Designing a minibinder for a DUF4440 domain-containing protein

The target is a DUF4440 domain-containing protein: MSLQTSPILTSNPTDEAAIRRILQQMVDAWKRGDGAAYAAVFTEDADYIAFNGTHFKGHQEIASSHQQLFDTFLKGTYLKGDIKSMRFLSPEIALVHANYGIVDSWRTEVSLMRESIETFVALKRNGEWLFTAFHITRVQHRNWLQWVLYAIALRFSR

The starting minibinder is: MSKREKELLDKIERYAKKISIAIKALSSDDDDDKGKVIAAFVDEDDLIEKIQELVKLLIEFIKELS

The predicted pose of the binder on its target:
């Protein structure tokens, strides 16, 4: 019986739904500006790496950093985006890629999202899915010429 | 002031505050702990977008005064 090979290629609908649920909880916490609720979808030892390489380790650092942002720069923002792929590496480990953007829409849903790629590692412990790793990078589209043109426009704007 | 004018002014103030925060975070030394958290979530593209929105709001506000 050498044919018993089990590549982890297929989705499990129950586990997929659970992972989508904690992602939605994260999105909802962001919209409420609740740093503790945002951190709660992560494991206590999670690694959270922001796009500039800043590393937040564990609930306290994730919660406090995001609370500071929600009270200031990120106040009144929400996350908009989609899961692009979800792949189970084992019955208890999933790799998720997503494209989310921060929307600052005080009056409109402005499509000022810039391309970003988020990677999550989700981990199942005691029947519960949580994120244990998060990494975001932003796809750089702006070249130096766009910066120069912007500075010129500001100087000569009517 | 009308309700519309007050709403526009409030949005202008909020965008101006966020722009100021972004400029400080983007121009600070890497030793500035108070700016490191903000710099993890803001870049030059974010700053440009907020300046563009502020300009639009200012134009709207001036039109409402006329």
């Amino acid at each position: 019986m050498s044919l018993q090979t089990s590549p982890i290629l297929t989705s499990n609908p129950t586990d997929e739904a659970a992972i989508r649920r904690i992602l939605q909880q994260m999105v909802d916490a962001w919209k409420r500006g609740d740093g503790a609720a945002y951190a709660a979808v992560f494991t206590e030892d999670a690694d959270y790496i922001a796009f500039n390489g800043t590393h937040f380790k564990g609930h306290q650092e994730i919660a406090s950093s995001h609370q500071q942002l929600f009270d200031t720069f990120l106040k009144g923002t929400y996350l908009k985006g989609d899961i692009k792929s979800m792949r189970f590496l084992s019955p208890e480990i999933a790799l998720v890629h997503a494209n989310y953007g921060i929307v600052d829409s005080w009056r409109t849903e402005v499509s000022l999202m810039r391309e970003s790629i988020e990677t999550f590692v989700a981990l199942k412990r005691n029947g519960e899915w949580l994120f244990t790793a998060f990494h975001i990078t932003r796809v750089q589209h702006r070249n130096w010429l766009q910066w120069v043109l912007y500075a010129i426009a500001l100087r000569f704007s009517r | 002031m009308s309700k519309r004018e007050k709403e526009l002014l409030d949005k202008i103030e909020r965008y101006a505050k966020k722009i100021s925060i972004a400029i400080k975070a983007l121009s600070s030394d890497d030793d500035d702990d108070k700016g490191k958290v903000i710099a993890a979530f803001v870049d030059e593209d974010d700053l440009i977008e907020k300046i563009q929105e502020l300009v639009k709001l200012l134009i709207e506000f001036i039109k409402e005064l006329s």

Every structure and outcome here comes from computation, and none has been measured in an experiment.

Does the R14N, K50L mutant outperform the starting design? It is predicted to, and becomes the running best. Binder Leu50 gives up lysine's salt bridge to target Asp104 but stays against target Phe73, while binder Asn14 loses a marginal contact with target Trp106. A nonpolar neighbor may suit the phenylalanine ring better, though either substitution could contribute.

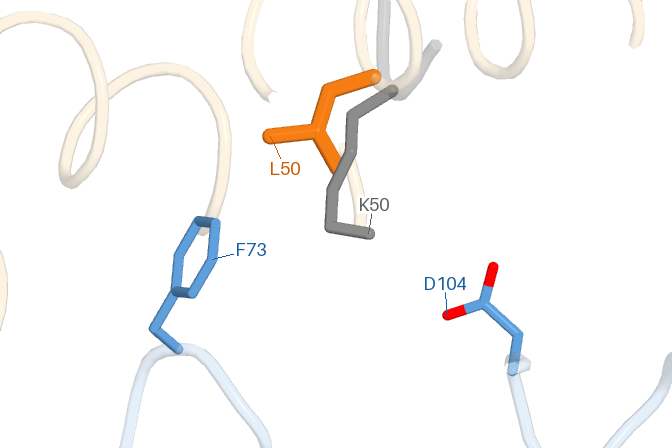
K50L beside target Phe73 and Asp104, with the old side chain gray, the new one orange and target residues blue. These views use one predicted model apiece and draw its polar contacts as dashes; the discussion ignores those that don't recur across predictions.

Would Y15V, D45N and D46Y make the binder better? Probably not; the mutant looks far worse and has no reliable modelled pose. The substitutions remove a tyrosine that touches target Asp104 and Trp106, and two aspartates that pair with target Arg114, Arg138 and Arg142. Either loss could matter.

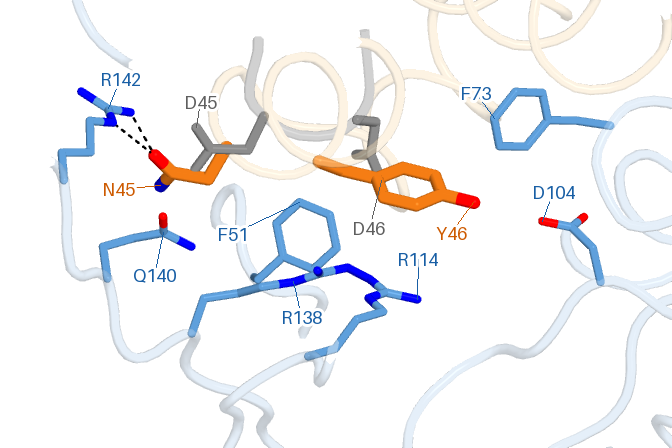
D46Y and D45N near target Arg114, Arg138 and Arg142.

Do A39L, F41Y and V42T cost any binding? No, predicted binding holds, and the running best stays. Binder Tyr41 adds hydrogen bonds to target Tyr48 and His66 and reaches Trp30, Leu74 and Ile102, while binder Leu39 and Thr42 preserve the earlier contacts. Binder Asp43 loses its salt bridge to target Arg138, which may offset the gains.

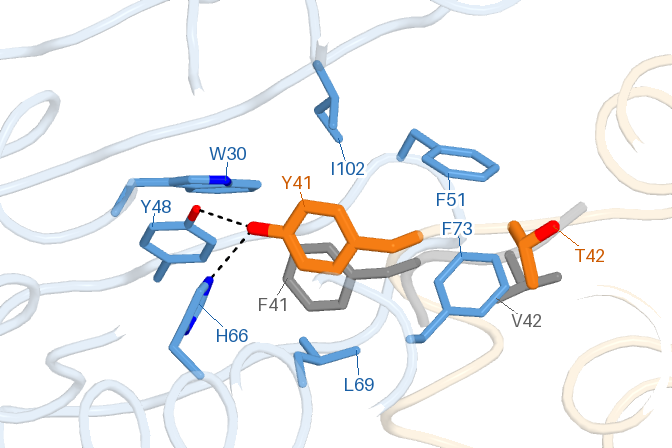
F41Y and V42T among target Trp30, Tyr48, His66 and Phe73.

Is the K18R, E44D mutant at least as good as the running best? Yes, it is predicted to match it, but does not replace it. Binder Arg18 keeps the salt bridge to target Asp104, yet loses a hydrogen bond to the target's Lys75 backbone and nears its positive Arg114. Binder Asp44 lets go of target Tyr150, Ala153 and Leu154. New contact between binder Lys34 and target Gln68 may compensate.

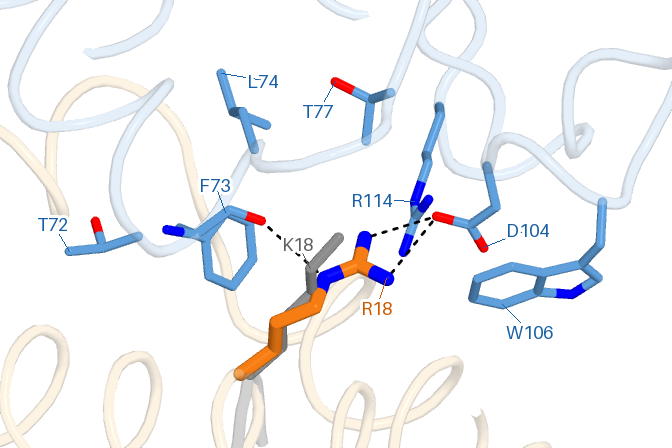
K18R near target Phe73, Asp104 and Arg114.

Is binding lower or higher after G35H, D43L and E44D? Lower, by prediction. Binder Leu43 still touches target Phe51 and Arg138 but cannot pair with the arginine's charge, a plausible cost. The shorter binder Asp44 hydrogen-bonds to target Tyr150 while losing Ala153 and Leu154. Binder position 35 makes no lasting contact before or after.

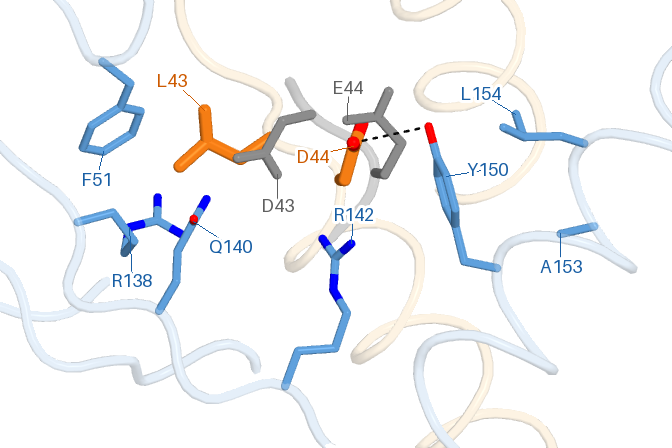
E44D and D43L near target Phe51, Arg138 and Tyr150.

Would you expect Y15V, F41L and E49A to help the binder engage the target? No, they should hinder it greatly, and no dependable pose emerges. In the running best, binder Tyr15 meets target Asp104 and Trp106, binder Phe41 meets target Phe56, His66 and Leu69, and binder Glu49 meets target Ser111 and Arg114. Shrinking all three probably removes too much support.

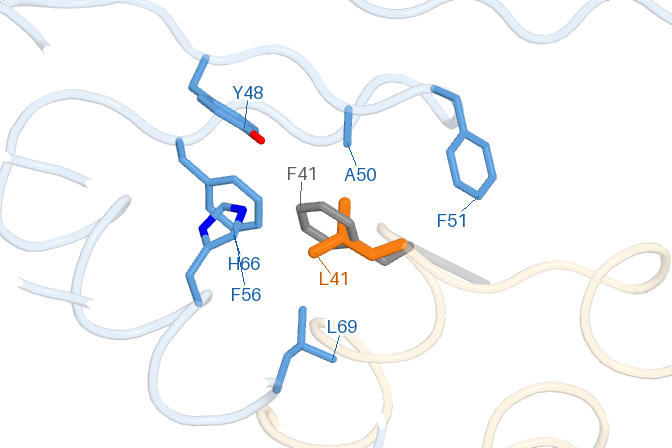
F41L among target Phe56, His66 and Leu69.

Does the A39L, V42I, L50Q mutant outperform the running best? No, it is predicted to underperform. Binder Leu39 keeps the backbone hydrogen bond to target Asn52. Binder Ile42 and Gln50 still touch target Phe73, but binder Ile21 no longer does. Polar glutamine may be a poorer partner for that ring than leucine.

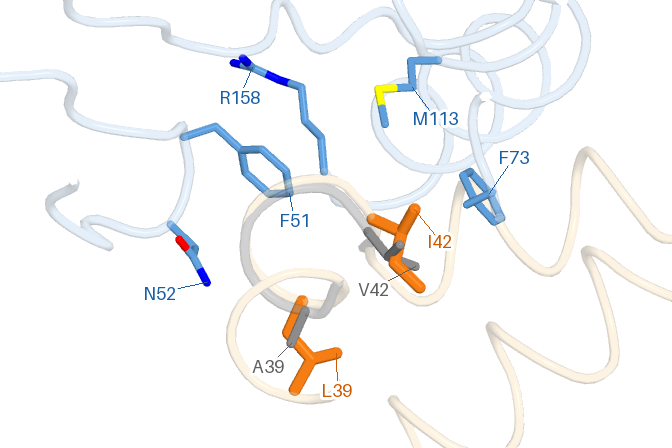
V42I and A39L near target Asn52 and Phe73.

Would L26E, S28L and A40N improve the binder? Probably not; it looks worse, and the pose shifts. Binder Asn40 loses alanine's fit against target Thr54 and Phe56 and takes over the backbone bond to target Asn52 from binder Ala39, suggesting limited room there. Binder positions 26 and 28 lose only faint contacts, while binder Tyr15 loses its hydrogen bond to target Asp104 and its contact with Trp106.

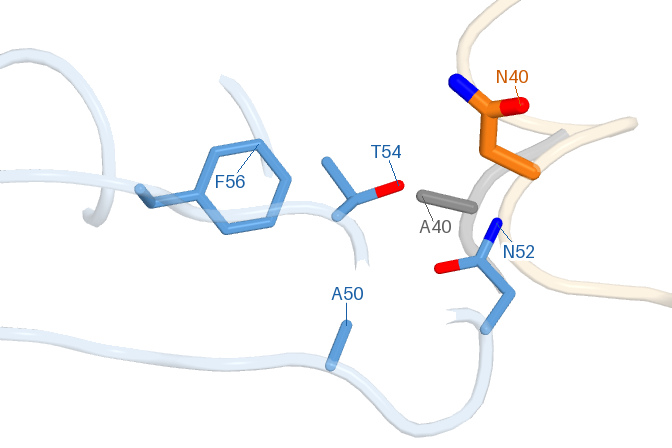
A40N beside target Asn52, Thr54 and Phe56.

Do K11L, Y15L and A39Y cost anything? Yes, predicted binding falls. Both new leucines touch target Trp106, and binder Tyr39 keeps the backbone bond to target Asn52. Binder Leu15, however, has no hydroxyl to offer target Asp104 and loses that contact, which may explain the decline.

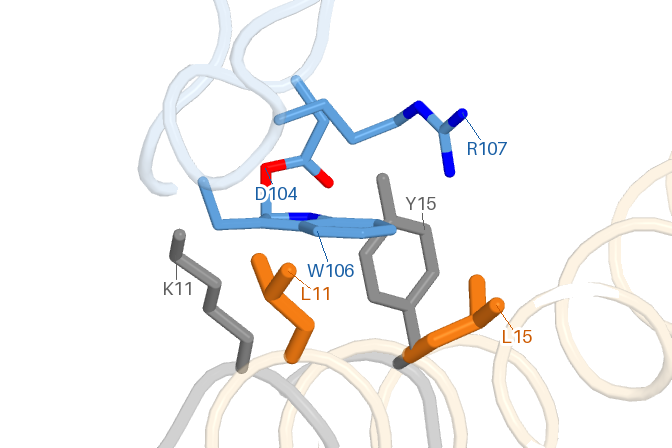
Y15L and K11L beside target Asp104 and Trp106.

Does the K11Q, F41Y, D46I mutant measure up to the running best? Yes, it is predicted to surpass it, and all three substitutions carry forward. Binder Tyr41 hydrogen-bonds to target Tyr48 and His66 and adds contacts with Trp30, Phe73 and Leu74. Binder Ile46 trades salt bridges with target Arg114 and Arg138 for packing against Met113 and Arg138, and binder Gln11 gains a hydrogen bond to target Trp106. The pocket's mix of polar and nonpolar groups seems suited to tyrosine, but an earlier mutant containing F41Y only tied, so the accompanying substitutions likely matter.

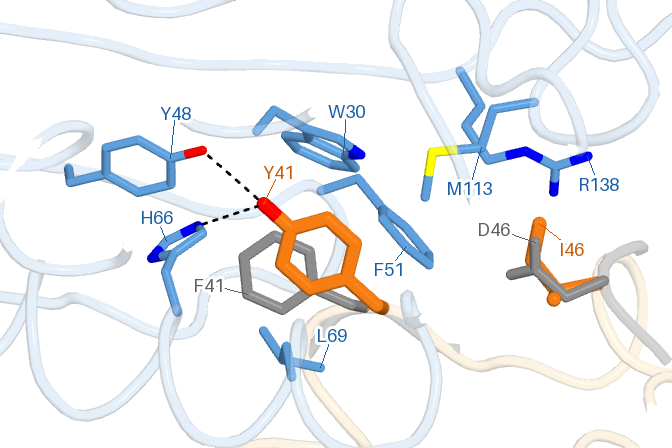
F41Y and D46I among target Tyr48, His66, Met113 and Arg138.

Is binding lower or higher after V37L, Y41L and L57I? It is computed to be much lower. Binder Leu41 finds nonpolar neighbors but loses target Trp30 and the hydrogen bonds to Tyr48 and His66, probably the main cost. Binder Leu37 adds contact with target Phe56, and binder Ile57 loses a slight touch on target Arg107.

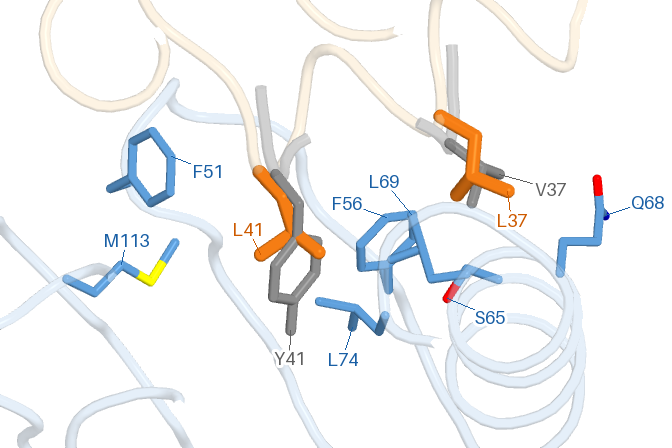
Y41L and V37L among target Phe51, Phe56, Leu69 and Leu74.

Should Y41M and I46Y help the binder engage? No, they are expected to hinder it. Binder Met41 keeps target Leu69, Phe73 and Leu74 but loses Trp30, Tyr48 and His66, suggesting that a flexible nonpolar chain cannot stand in for the ring. Binder Tyr46 exchanges target Met113 for Phe73, which could also contribute.

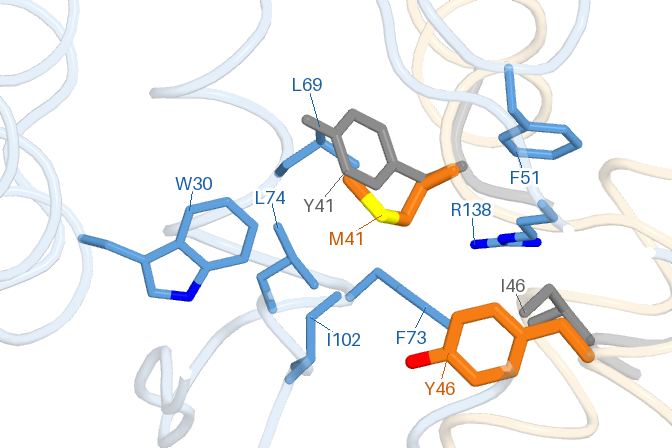
Y41M and I46Y among target Trp30, Leu69, Phe73 and Arg138.

Does the Q11R, D45E mutant beat the running best? No, predicted performance is on par, and neither substitution is kept. Binder Arg11 stays against target Trp106 without the hydrogen bond. Binder Glu45 retains the salt bridge to target Arg138 but loses Gln140 and Arg142. Those polar contacts seem dispensable here, or are offset elsewhere.

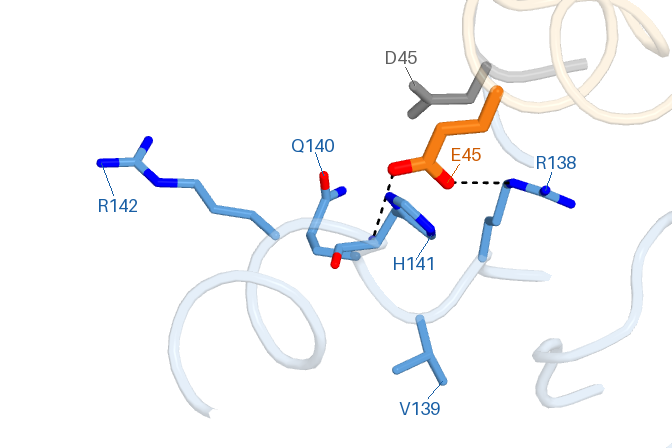
D45E near target Arg138, Gln140 and Arg142.

Would I21V and L50F make a better binder? Probably not; it looks far worse. The shorter binder Val21 loses target Thr72 and only grazes Phe73. Binder Phe50 keeps target Phe73 but loses Leu112, and binder Ile46 and Glu49 lose their contacts with target Met113. The bulkier ring may unsettle this part of the binder's third helix.

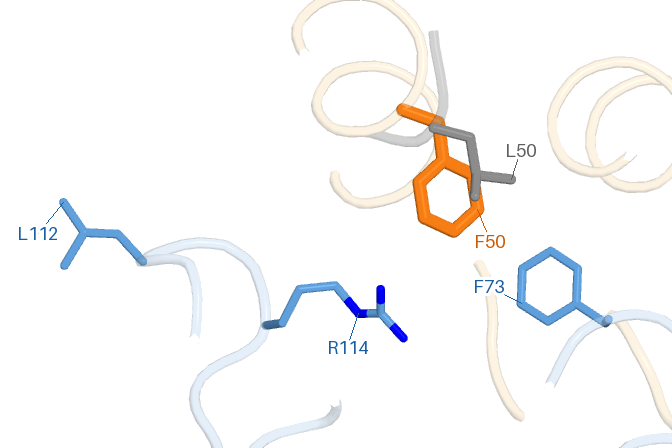
L50F beside target Phe73, Leu112 and Arg114.

Do I21L, D30G and A39L cost any binding? No, predicted binding rises, and this mutant becomes the running best. Binder Leu21 keeps target Thr72 but loses Phe73, binder Gly30 sits in a loop without stable target contact, and binder Leu39 keeps the backbone bond to target Asn52. These contacts do not explain the gain.

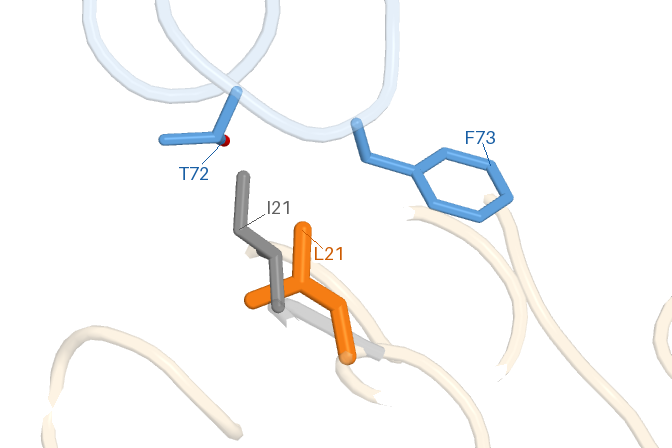
I21L beside target Thr72 and Phe73.

Does the S2T, K36R, L57T mutant clear the bar set by the running best? Yes, it is predicted to exceed it, and takes its place. Binder Thr57 hydrogen-bonds to target Arg107, which leucine only brushed, so a small polar side chain may suit this charged spot. Binder Arg36 lightly touches target Thr54 and Phe56, and binder Thr2 has no lasting contact. Binder Tyr15 also gains a hydrogen bond to target Trp106.

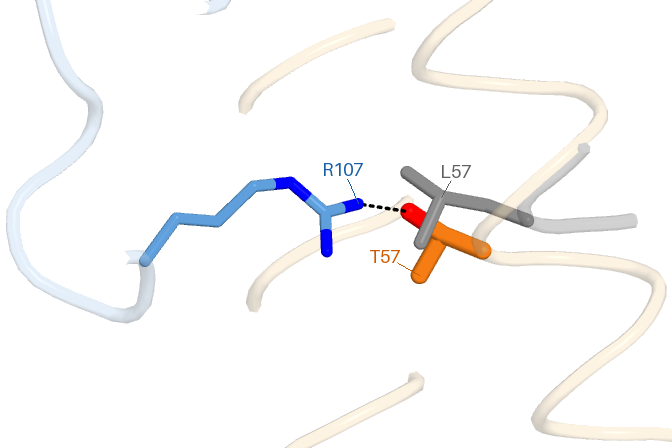
L57T beside target Arg107.

Is binding lower or higher after I19T, V37L and E53D? Neither; the prediction is essentially the same, and the running best stays. Binder Leu37 adds target Phe56, while the shorter binder Asp53 keeps the salt bridge to target Arg107 but loses Arg114 and Ser111. These changes may cancel. Binder position 19 remains off the interface.

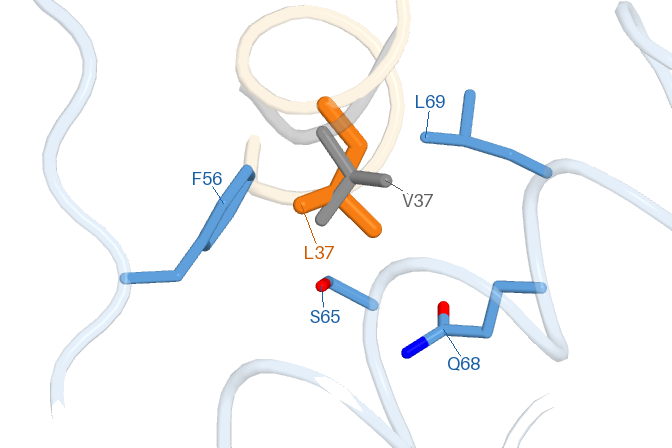
V37L among target Phe56, Ser65, Gln68 and Leu69.

Would you expect K18S and L50Q to help engagement? No, they should hinder it severely. Short, uncharged binder Ser18 loses the salt bridge to target Asp104 and the hydrogen bond to the target's Lys75 backbone. Binder Gln50 loses target Leu112 and scarcely reaches Phe73. Weakening both polar and nonpolar contacts around that ring probably explains the drop.

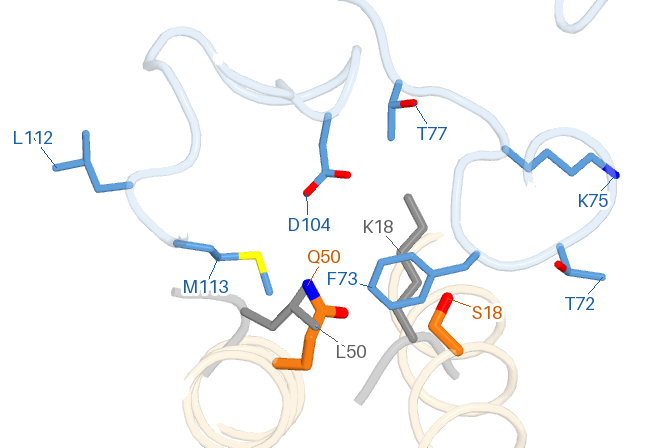
K18S and L50Q near target Phe73, Lys75, Asp104 and Leu112.

The best design overall, predicted to be far better than the start, carries S2T, K11Q, R14N, I21L, D30G, K36R, A39L, F41Y, D46I, K50L and L57T: MTKREKELLDQIENYAKKISLAIKALSSDGDDDKGRVILAYVDEDILIELIQELVKTLIEFIKELS

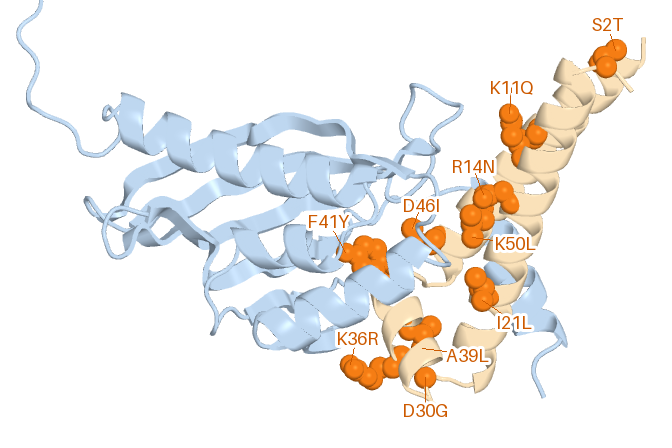
The final complex, with the target pale blue, the binder pale orange and side chains that differ from the start as orange spheres.

What does this target want from a binder? The substitutions come in groups, so each preference is an inference. The predictions favor tyrosine at binder position 41, with its ring among target Trp30, Leu69 and Leu74 and its hydroxyl bonding to Tyr48 and His66. They favor leucine at binder position 50 against target Phe73 and Leu112, a long positive side chain at 18 for target Asp104, and tyrosine at 15 for target Asp104 and Trp106. In support, they favor a small binder Ala40 against target Thr54 and Phe56, acidic Asp43 and nonpolar Ile46 beside target Arg138, and polar Thr57 by target Arg107.

Binder positions 11 and 37 appear more tolerant, as does 39, which bonds through its backbone. The predictions disfavor designs that remove the ring at binder position 15 or 41, put glutamine or phenylalanine at 50, or place serine at 18, asparagine at 40 or tyrosine at 46.